Side-chain changes in a minibinder against a Marinobacter WYL domain-containing protein

Target sequence: MYRDFKTTLELILAVLENDNLTSEQLRERFAGMPDRTFKRHMATARKHGAQMECVADSRGRYTWICRNRRQIETRVRTWVIFERERTLVGESQLDLLHQAL

Starting binder sequence: ERASRREYVRVHRELARAVPARGPGMEEFKRSALATADEIERENPDPDEPLDDLEKALLGAVLMMAGFDELAPQAPRLTRRQLRRLARAARRR

Backbone model:
């Protein structure tokens, strides 16, 4: 569960930081993430308030955007930075925090 | 008693100020946490509305980085009184 939540947040950040990535490009950035797993993460992102949409660009390619970028970006970035910086700290306290939610 | 969003923002900001700026990663976290408090305050449609899951998790993260590791798992359930105590402790550090 915890690893899935971290991955969801990193996927949101990837959409926020990169223009016009397709599902396949995003999945490749995450070690070739299976399509079913990718769809699960996008559903989880929406559950937590990220308005993730796959839309056609000017060439007809379907790429991902987040329509509420301003609302969500700093929160997601703060969490991702925390996860990167705390990797030397015990994971049991983070697991307890996730269970308390 | 549940904390209001107004109280959350105040405590979140005080704790973020208490985060030590030891190195670029911690500096980046501190800036991002302060920016988060500002965004939540600006976007607040109802100061009495409860915190969402991501906001609760973020308070826990800021607690850990500010040196209140023992309290971080309790962040989603902290009372108004406990949050006031934390803000005071963060200011004293």
């Amino acid at each position: 569960m915890y690893r899935d939540f971290k991955t969801t947040l990193e996927l949101i950040l990837a959409v926020l930081e990169n223009d016009n990535l397709t599902s396949e490009q995003l999945r490749e950035r995450f070690a070739g993430m299976p399509d079913r797993t990718f769809k699960r993460h996008m559903a989880t992102a929406r559950k937590h308030g990220a308005q993730m949409e796959c839309v056609a660009d000017s060439r007809g390619r379907y790429t991902w955007i987040c329509r509420n970028r301003r609302q969500i970006e700093t929160r997601v970035r703060t969490w991702v930075i925390f996860e990167r910086e705390r990797t030397l700290v015990g994971e049991s306290q983070l697991d307890l925090l996730h269970q308390a939610l | 008693e549940r904390a209001s969003r107004r109280e959350y923002v105040r405590v979140h900001r005080e704790l973020a100020r208490a985060v030590p700026a030891r190195g670029p990663g911690m500096e980046e976290f501190k800036r991002s946490a302060l920016a988060t408090a500002d965004e939540i305050e600006r976007e607040n449609p109802d100061p009495d509305e409860p915190l969402d899951d991501l906001e609760k998790a973020l308070l826990g993260a800021v607690l850990m980085m500010a040196g209140f590791d023992e309290l971080a798992p309790q962040a989603p359930r902290l009372t108004r009184r406990q949050l006031r105590r934390l803000a005071r402790a963060a200011r004293r550090r």

Every structure and every difference in binding described here comes from prediction, not from measurement.

1. E55D shortens an acidic side chain on binder helix 3 that forms a salt bridge with target R75. The design scores above the starting binder and becomes the template, the best design so far, on which the next change is made. D55 keeps the salt bridge and also rests against R75, so the shorter side chain may hold the charge pair more snugly.

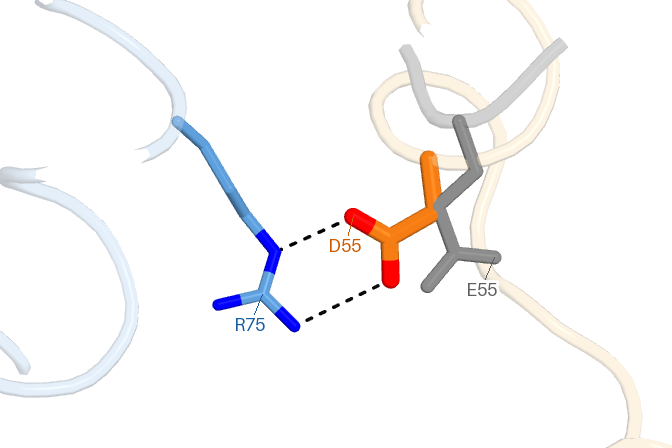
E55D beside target R75, with the old side chain in gray, the new one in orange and target residues in blue. Dashes in these pictures mark polar contacts in a single prediction; the text follows the consensus of the predictions, so the two can differ.

2. L58P replaces a helix 3 leucine that lies against target R75, T78 and W79. This design scores far below the template, and L58 stays. No reliable bound arrangement is predicted. Proline lacks the backbone NH that a helix needs, so it probably distorts helix 3 while also removing a hydrophobic contact.

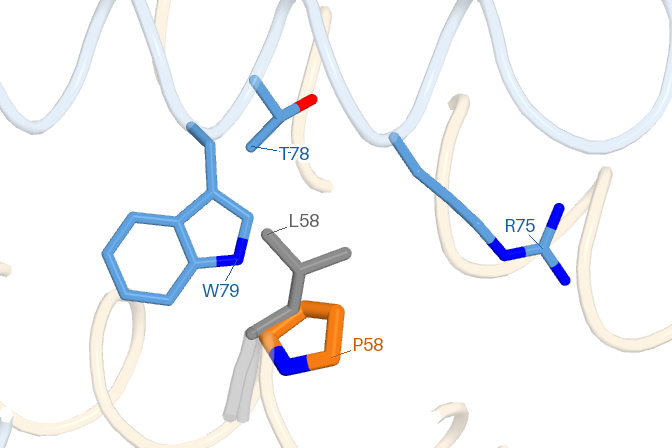
L58P overlaid on the template's pose, with target R75, T78 and W79.

3. D69P puts proline on binder helix 4, where the aspartate only grazes target V89 and Q93. The design scores about level with the template, and the change is not kept. P69 just reaches Q93. This position at the edge of the interface seems able to do without its charge.

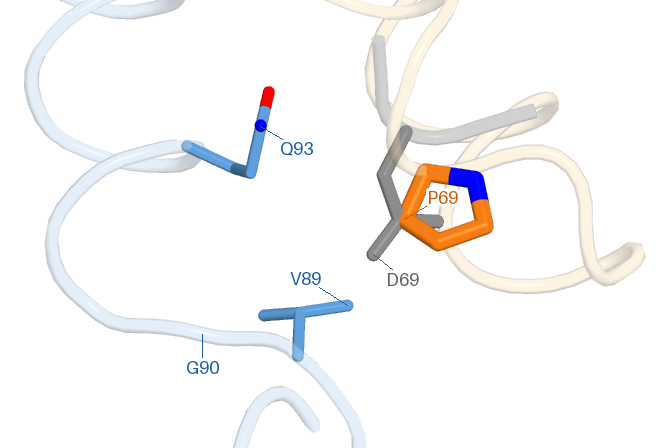
D69P with target V89, G90 and Q93.

4. A57M lengthens a small helix 3 residue in contact with target W79 and L101. It scores above the template and is carried forward. M57 keeps both contacts and extends to target Y2, F5, L97 and H98. The flexible, nonpolar methionine likely fills a largely hydrophobic space that alanine leaves open.

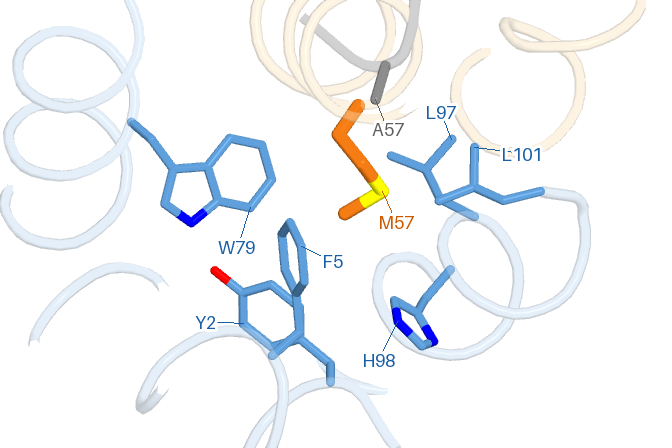
A57M among target Y2, F5, W79, L97, H98 and L101.

5. G60V adds a side chain at a helix 3 glycine that has only marginal contact with target L97. The result scores below the template, so glycine remains. V60 does pack against L97, but binder M57, M64 and P76 lose their contacts with target Y2, Q93 and A100, respectively. The branched valine may wedge the surrounding surfaces apart.

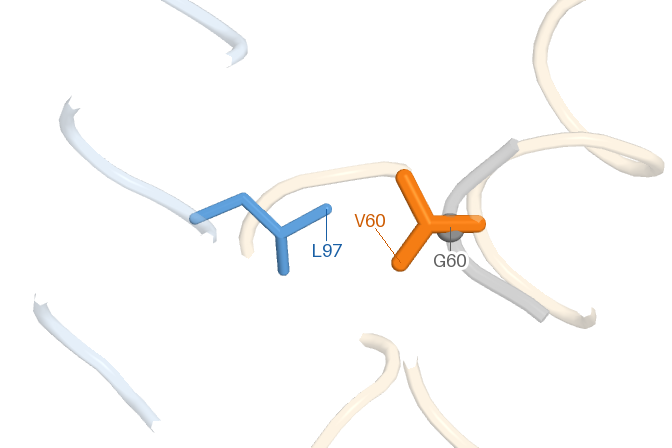
G60V next to target L97.

6. M65Y swaps in an aromatic ring for a helix 3 methionine that sits against target F82 and E85. The design scores far below the template and is set aside. Y65 still touches F82 and makes hydrogen bonds to the target backbone at F82, E85 and R86, while binder T36 loses its hydrogen bond to the backbone of target T74. These contacts do not readily explain so large a drop, though the rigid ring may fit less easily than methionine.

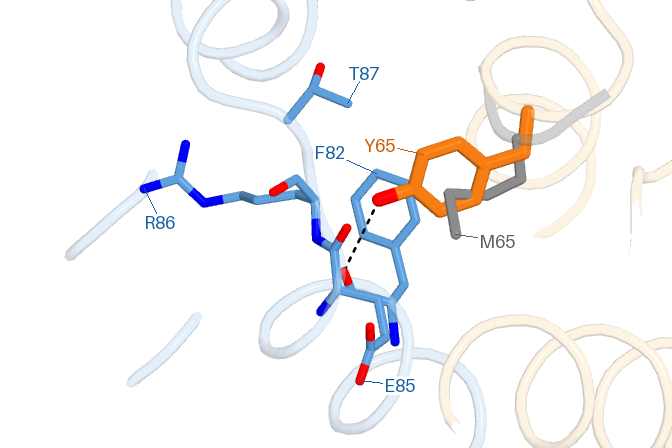
M65Y with target F82, E85, R86 and T87.

7. D53E adds one methylene to a helix 3 aspartate that touches target H48 and L101. This scores below the template, and D53 is retained. E53 only brushes those two residues, and other contacts disappear, including binder K56 with target L101 and binder M57 with target Y2. Since the charge is the same, the extra length is the likely problem.

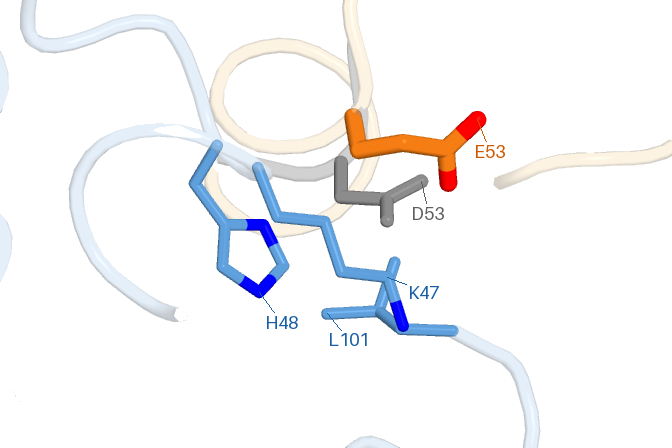
D53E near target K47, H48 and L101.

8. M64R places a positive charge on helix 3, where methionine contacts target F82, Q93 and L94. The design scores far below the template, which keeps M64. The binder shifts on the target, R64 retains only F82, and neighboring binder residues lose contact with target L97 and L101. The charged group is probably too costly to bury against this mostly nonpolar patch.

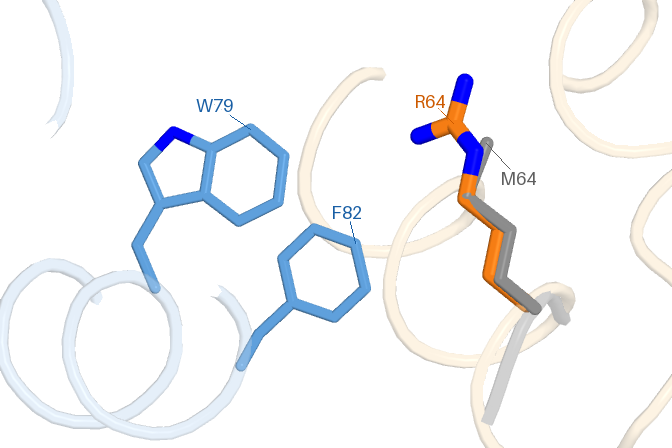
M64R with target W79 and F82, the template overlaid on the variant's pose.

9. A61E introduces an acid at a helix 3 alanine tucked against target W79 and F82. It scores far below the template and is dropped. The prediction no longer settles on a dependable complex. A carboxylate pressed between two aromatic side chains would likely lose its water without gaining a compensating partner.

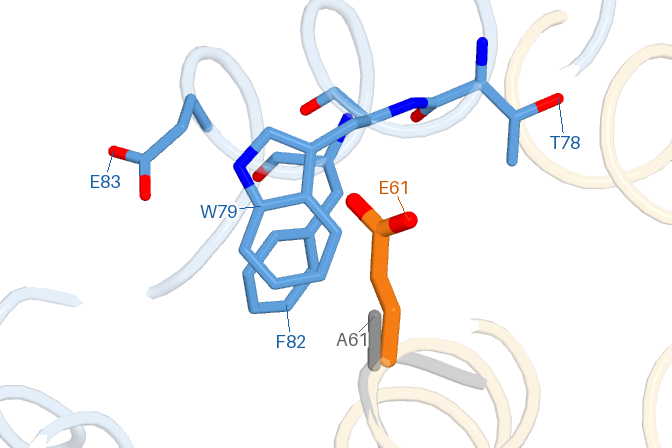
A61E overlaid on the template's pose, with target T78, W79, F82 and E83.

10. D69N turns the helix 4 aspartate, now in faint contact with target Q93 alone, into a neutral amide. The design scores below the template, so D69 stays. N69 skims target V89 and Q93. Elsewhere, binder M26, I40 and L54 gain contacts, while D53 and K56 lose target L101 and M57 loses target Y2. Proline also removes this charge and is tolerated, so charge alone is an unlikely cause, and the local contacts offer no clear alternative.

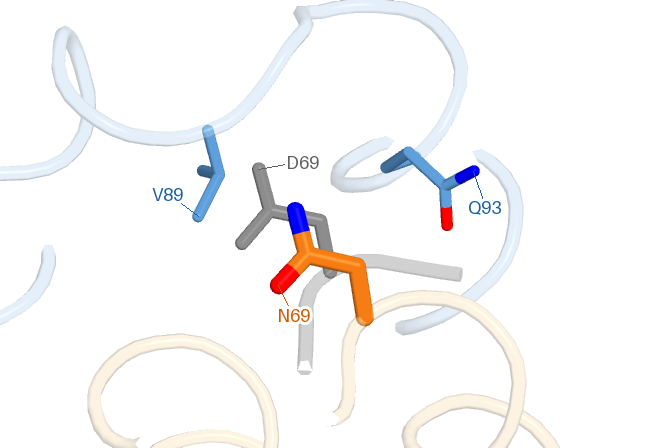
D69N with target V89 and Q93.

11. A61M gives a long nonpolar side chain to the helix 3 alanine that faces target W79 and F82. This design scores far above the template and takes its place. M61 holds both aromatic contacts and adds target Y2 and L94, while binder M64 picks up target L97. Set beside A61E, this suggests that the site has room for a larger residue, provided it is hydrophobic.

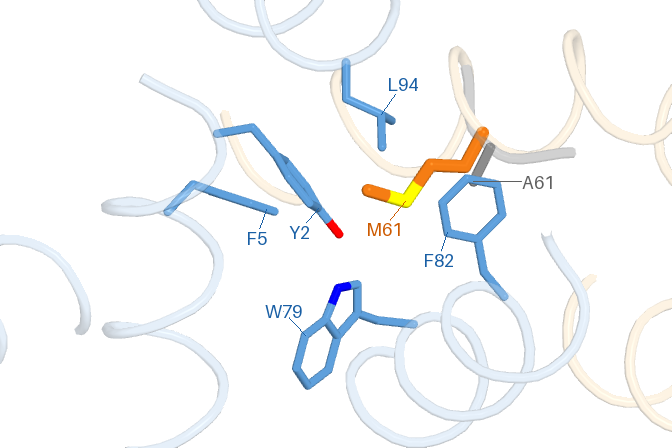
A61M among target Y2, F5, W79, F82 and L94.

12. E43D shortens a helix 2 glutamate that leans on target Q71 and pairs with target R75. The design scores about the same as the template, and E43 remains. D43 preserves the salt bridge but no longer packs against Q71, which suggests that this packing contributes little.

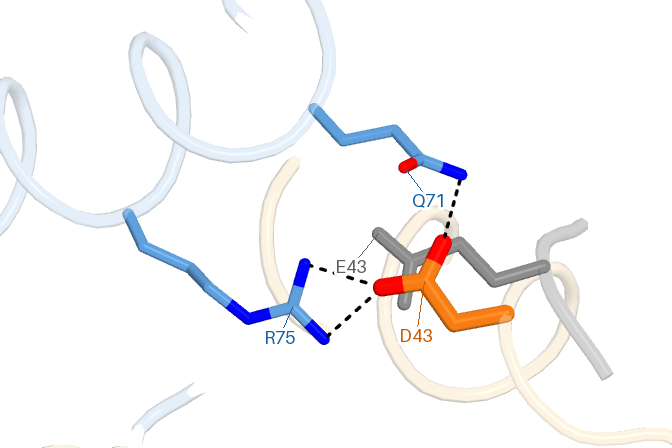
E43D with target Q71 and R75.

13. I40H exchanges a helix 2 isoleucine, which scarcely reaches target R75, for a polar ring. The design scores below the template and is not carried forward. H40 makes fuller contact with R75, but binder L54 loses target F5. Histidine may be a poor neighbor for the arginine or may disturb the binder's own packing; the contacts do not settle which.

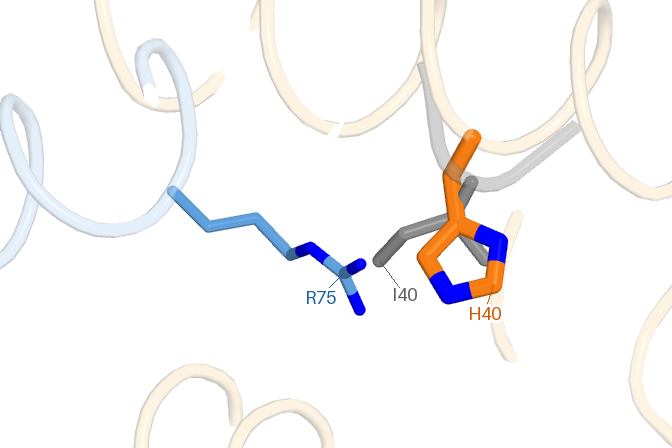
I40H beside target R75.

14. E28Y replaces a helix 2 glutamate that forms salt bridges with target R77 and R84 and lies against target I81. It scores far below the template, so E28 is kept. The binder cannot be placed on the target with any certainty. Tyrosine has no negative charge to offer the two arginines, and the change probably removes an electrostatic anchor.

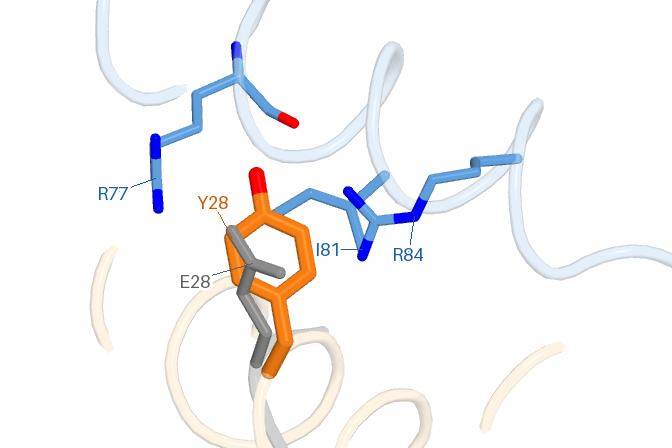
E28Y overlaid on the template's pose, with target R77, I81 and R84.

15. F29I substitutes a branched aliphatic residue for the helix 2 phenylalanine nestled against target T78, I81 and F82. The design scores far below the template, and F29 stays. Here too, no trustworthy bound structure emerges. Hydrophobicity alone appears insufficient, and the reach and flat shape of the ring likely matter.

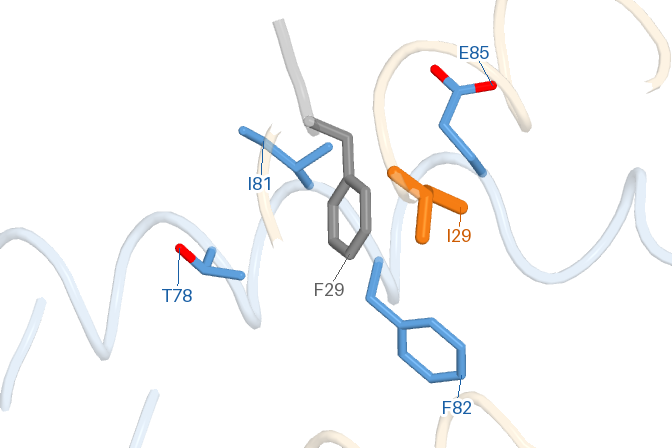
F29I overlaid on the template's pose, with target T78, I81, F82 and E85.

16. D55Y puts tyrosine in place of the helix 3 aspartate that pairs with target R75. The design scores below the template, which retains D55. Y55 hardly contacts R75, and binder D52 forms a salt bridge with that arginine instead. The substitute pairing apparently does not make up for losing a short acid at position 55.

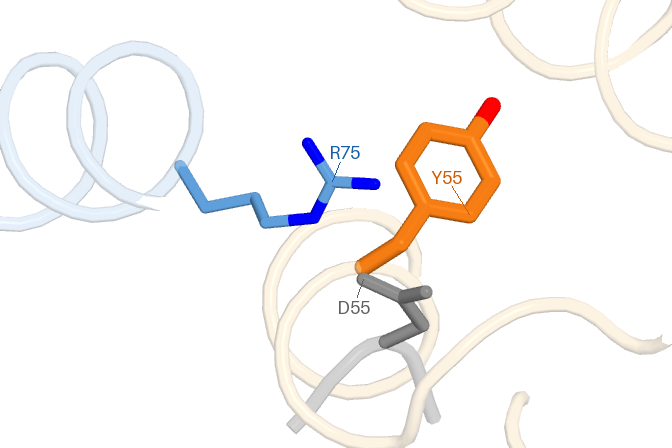
D55Y beside target R75.

The best design overall is design 11, which carries E55D, A57M and A61M. It scores far above the starting binder, and its interface is predicted with confidence.

Final binder sequence: ERASRREYVRVHRELARAVPARGPGMEEFKRSALATADEIERENPDPDEPLDDLDKMLLGMVLMMAGFDELAPQAPRLTRRQLRRLARAARRR

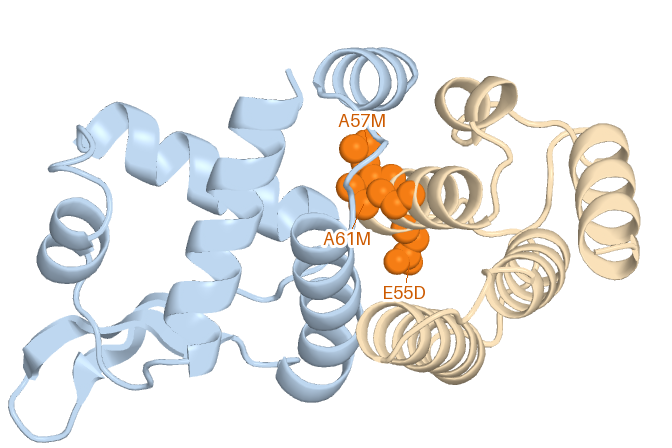
The whole final complex, with the target in pale blue, the binder in pale orange and the side chains changed by E55D, A57M and A61M as orange spheres.

The predictions favor a hydrophobic face on binder helix 3, set against target W79, F82 and the nearby Y2, F5, L94, L97 and L101. Long, flexible nonpolar side chains suit binder positions 57 and 61, where methionine scores above alanine, by the wider margin at 61. Binder L58, M64 and M65 complete this face, and helix 2 adds the aromatic ring of F29. Around that core, the predictions favor acids opposite the target's arginines: binder E28 for R77 and R84, and for R75 an aspartate at binder position 55 along with either acid at 43.

The changes to avoid, by these predictions, are charged residues at binder positions 61 and 64, proline at 58, loss of the ring at 29 and loss of the acid at 28 or 55. Small residues are preferred at 53 and 60, where aspartate and glycine score above larger replacements, and neither change tried at 69 helps. New local contacts are not enough on their own: G60V, M65Y and I40H each add some, lose others elsewhere and score below their templates.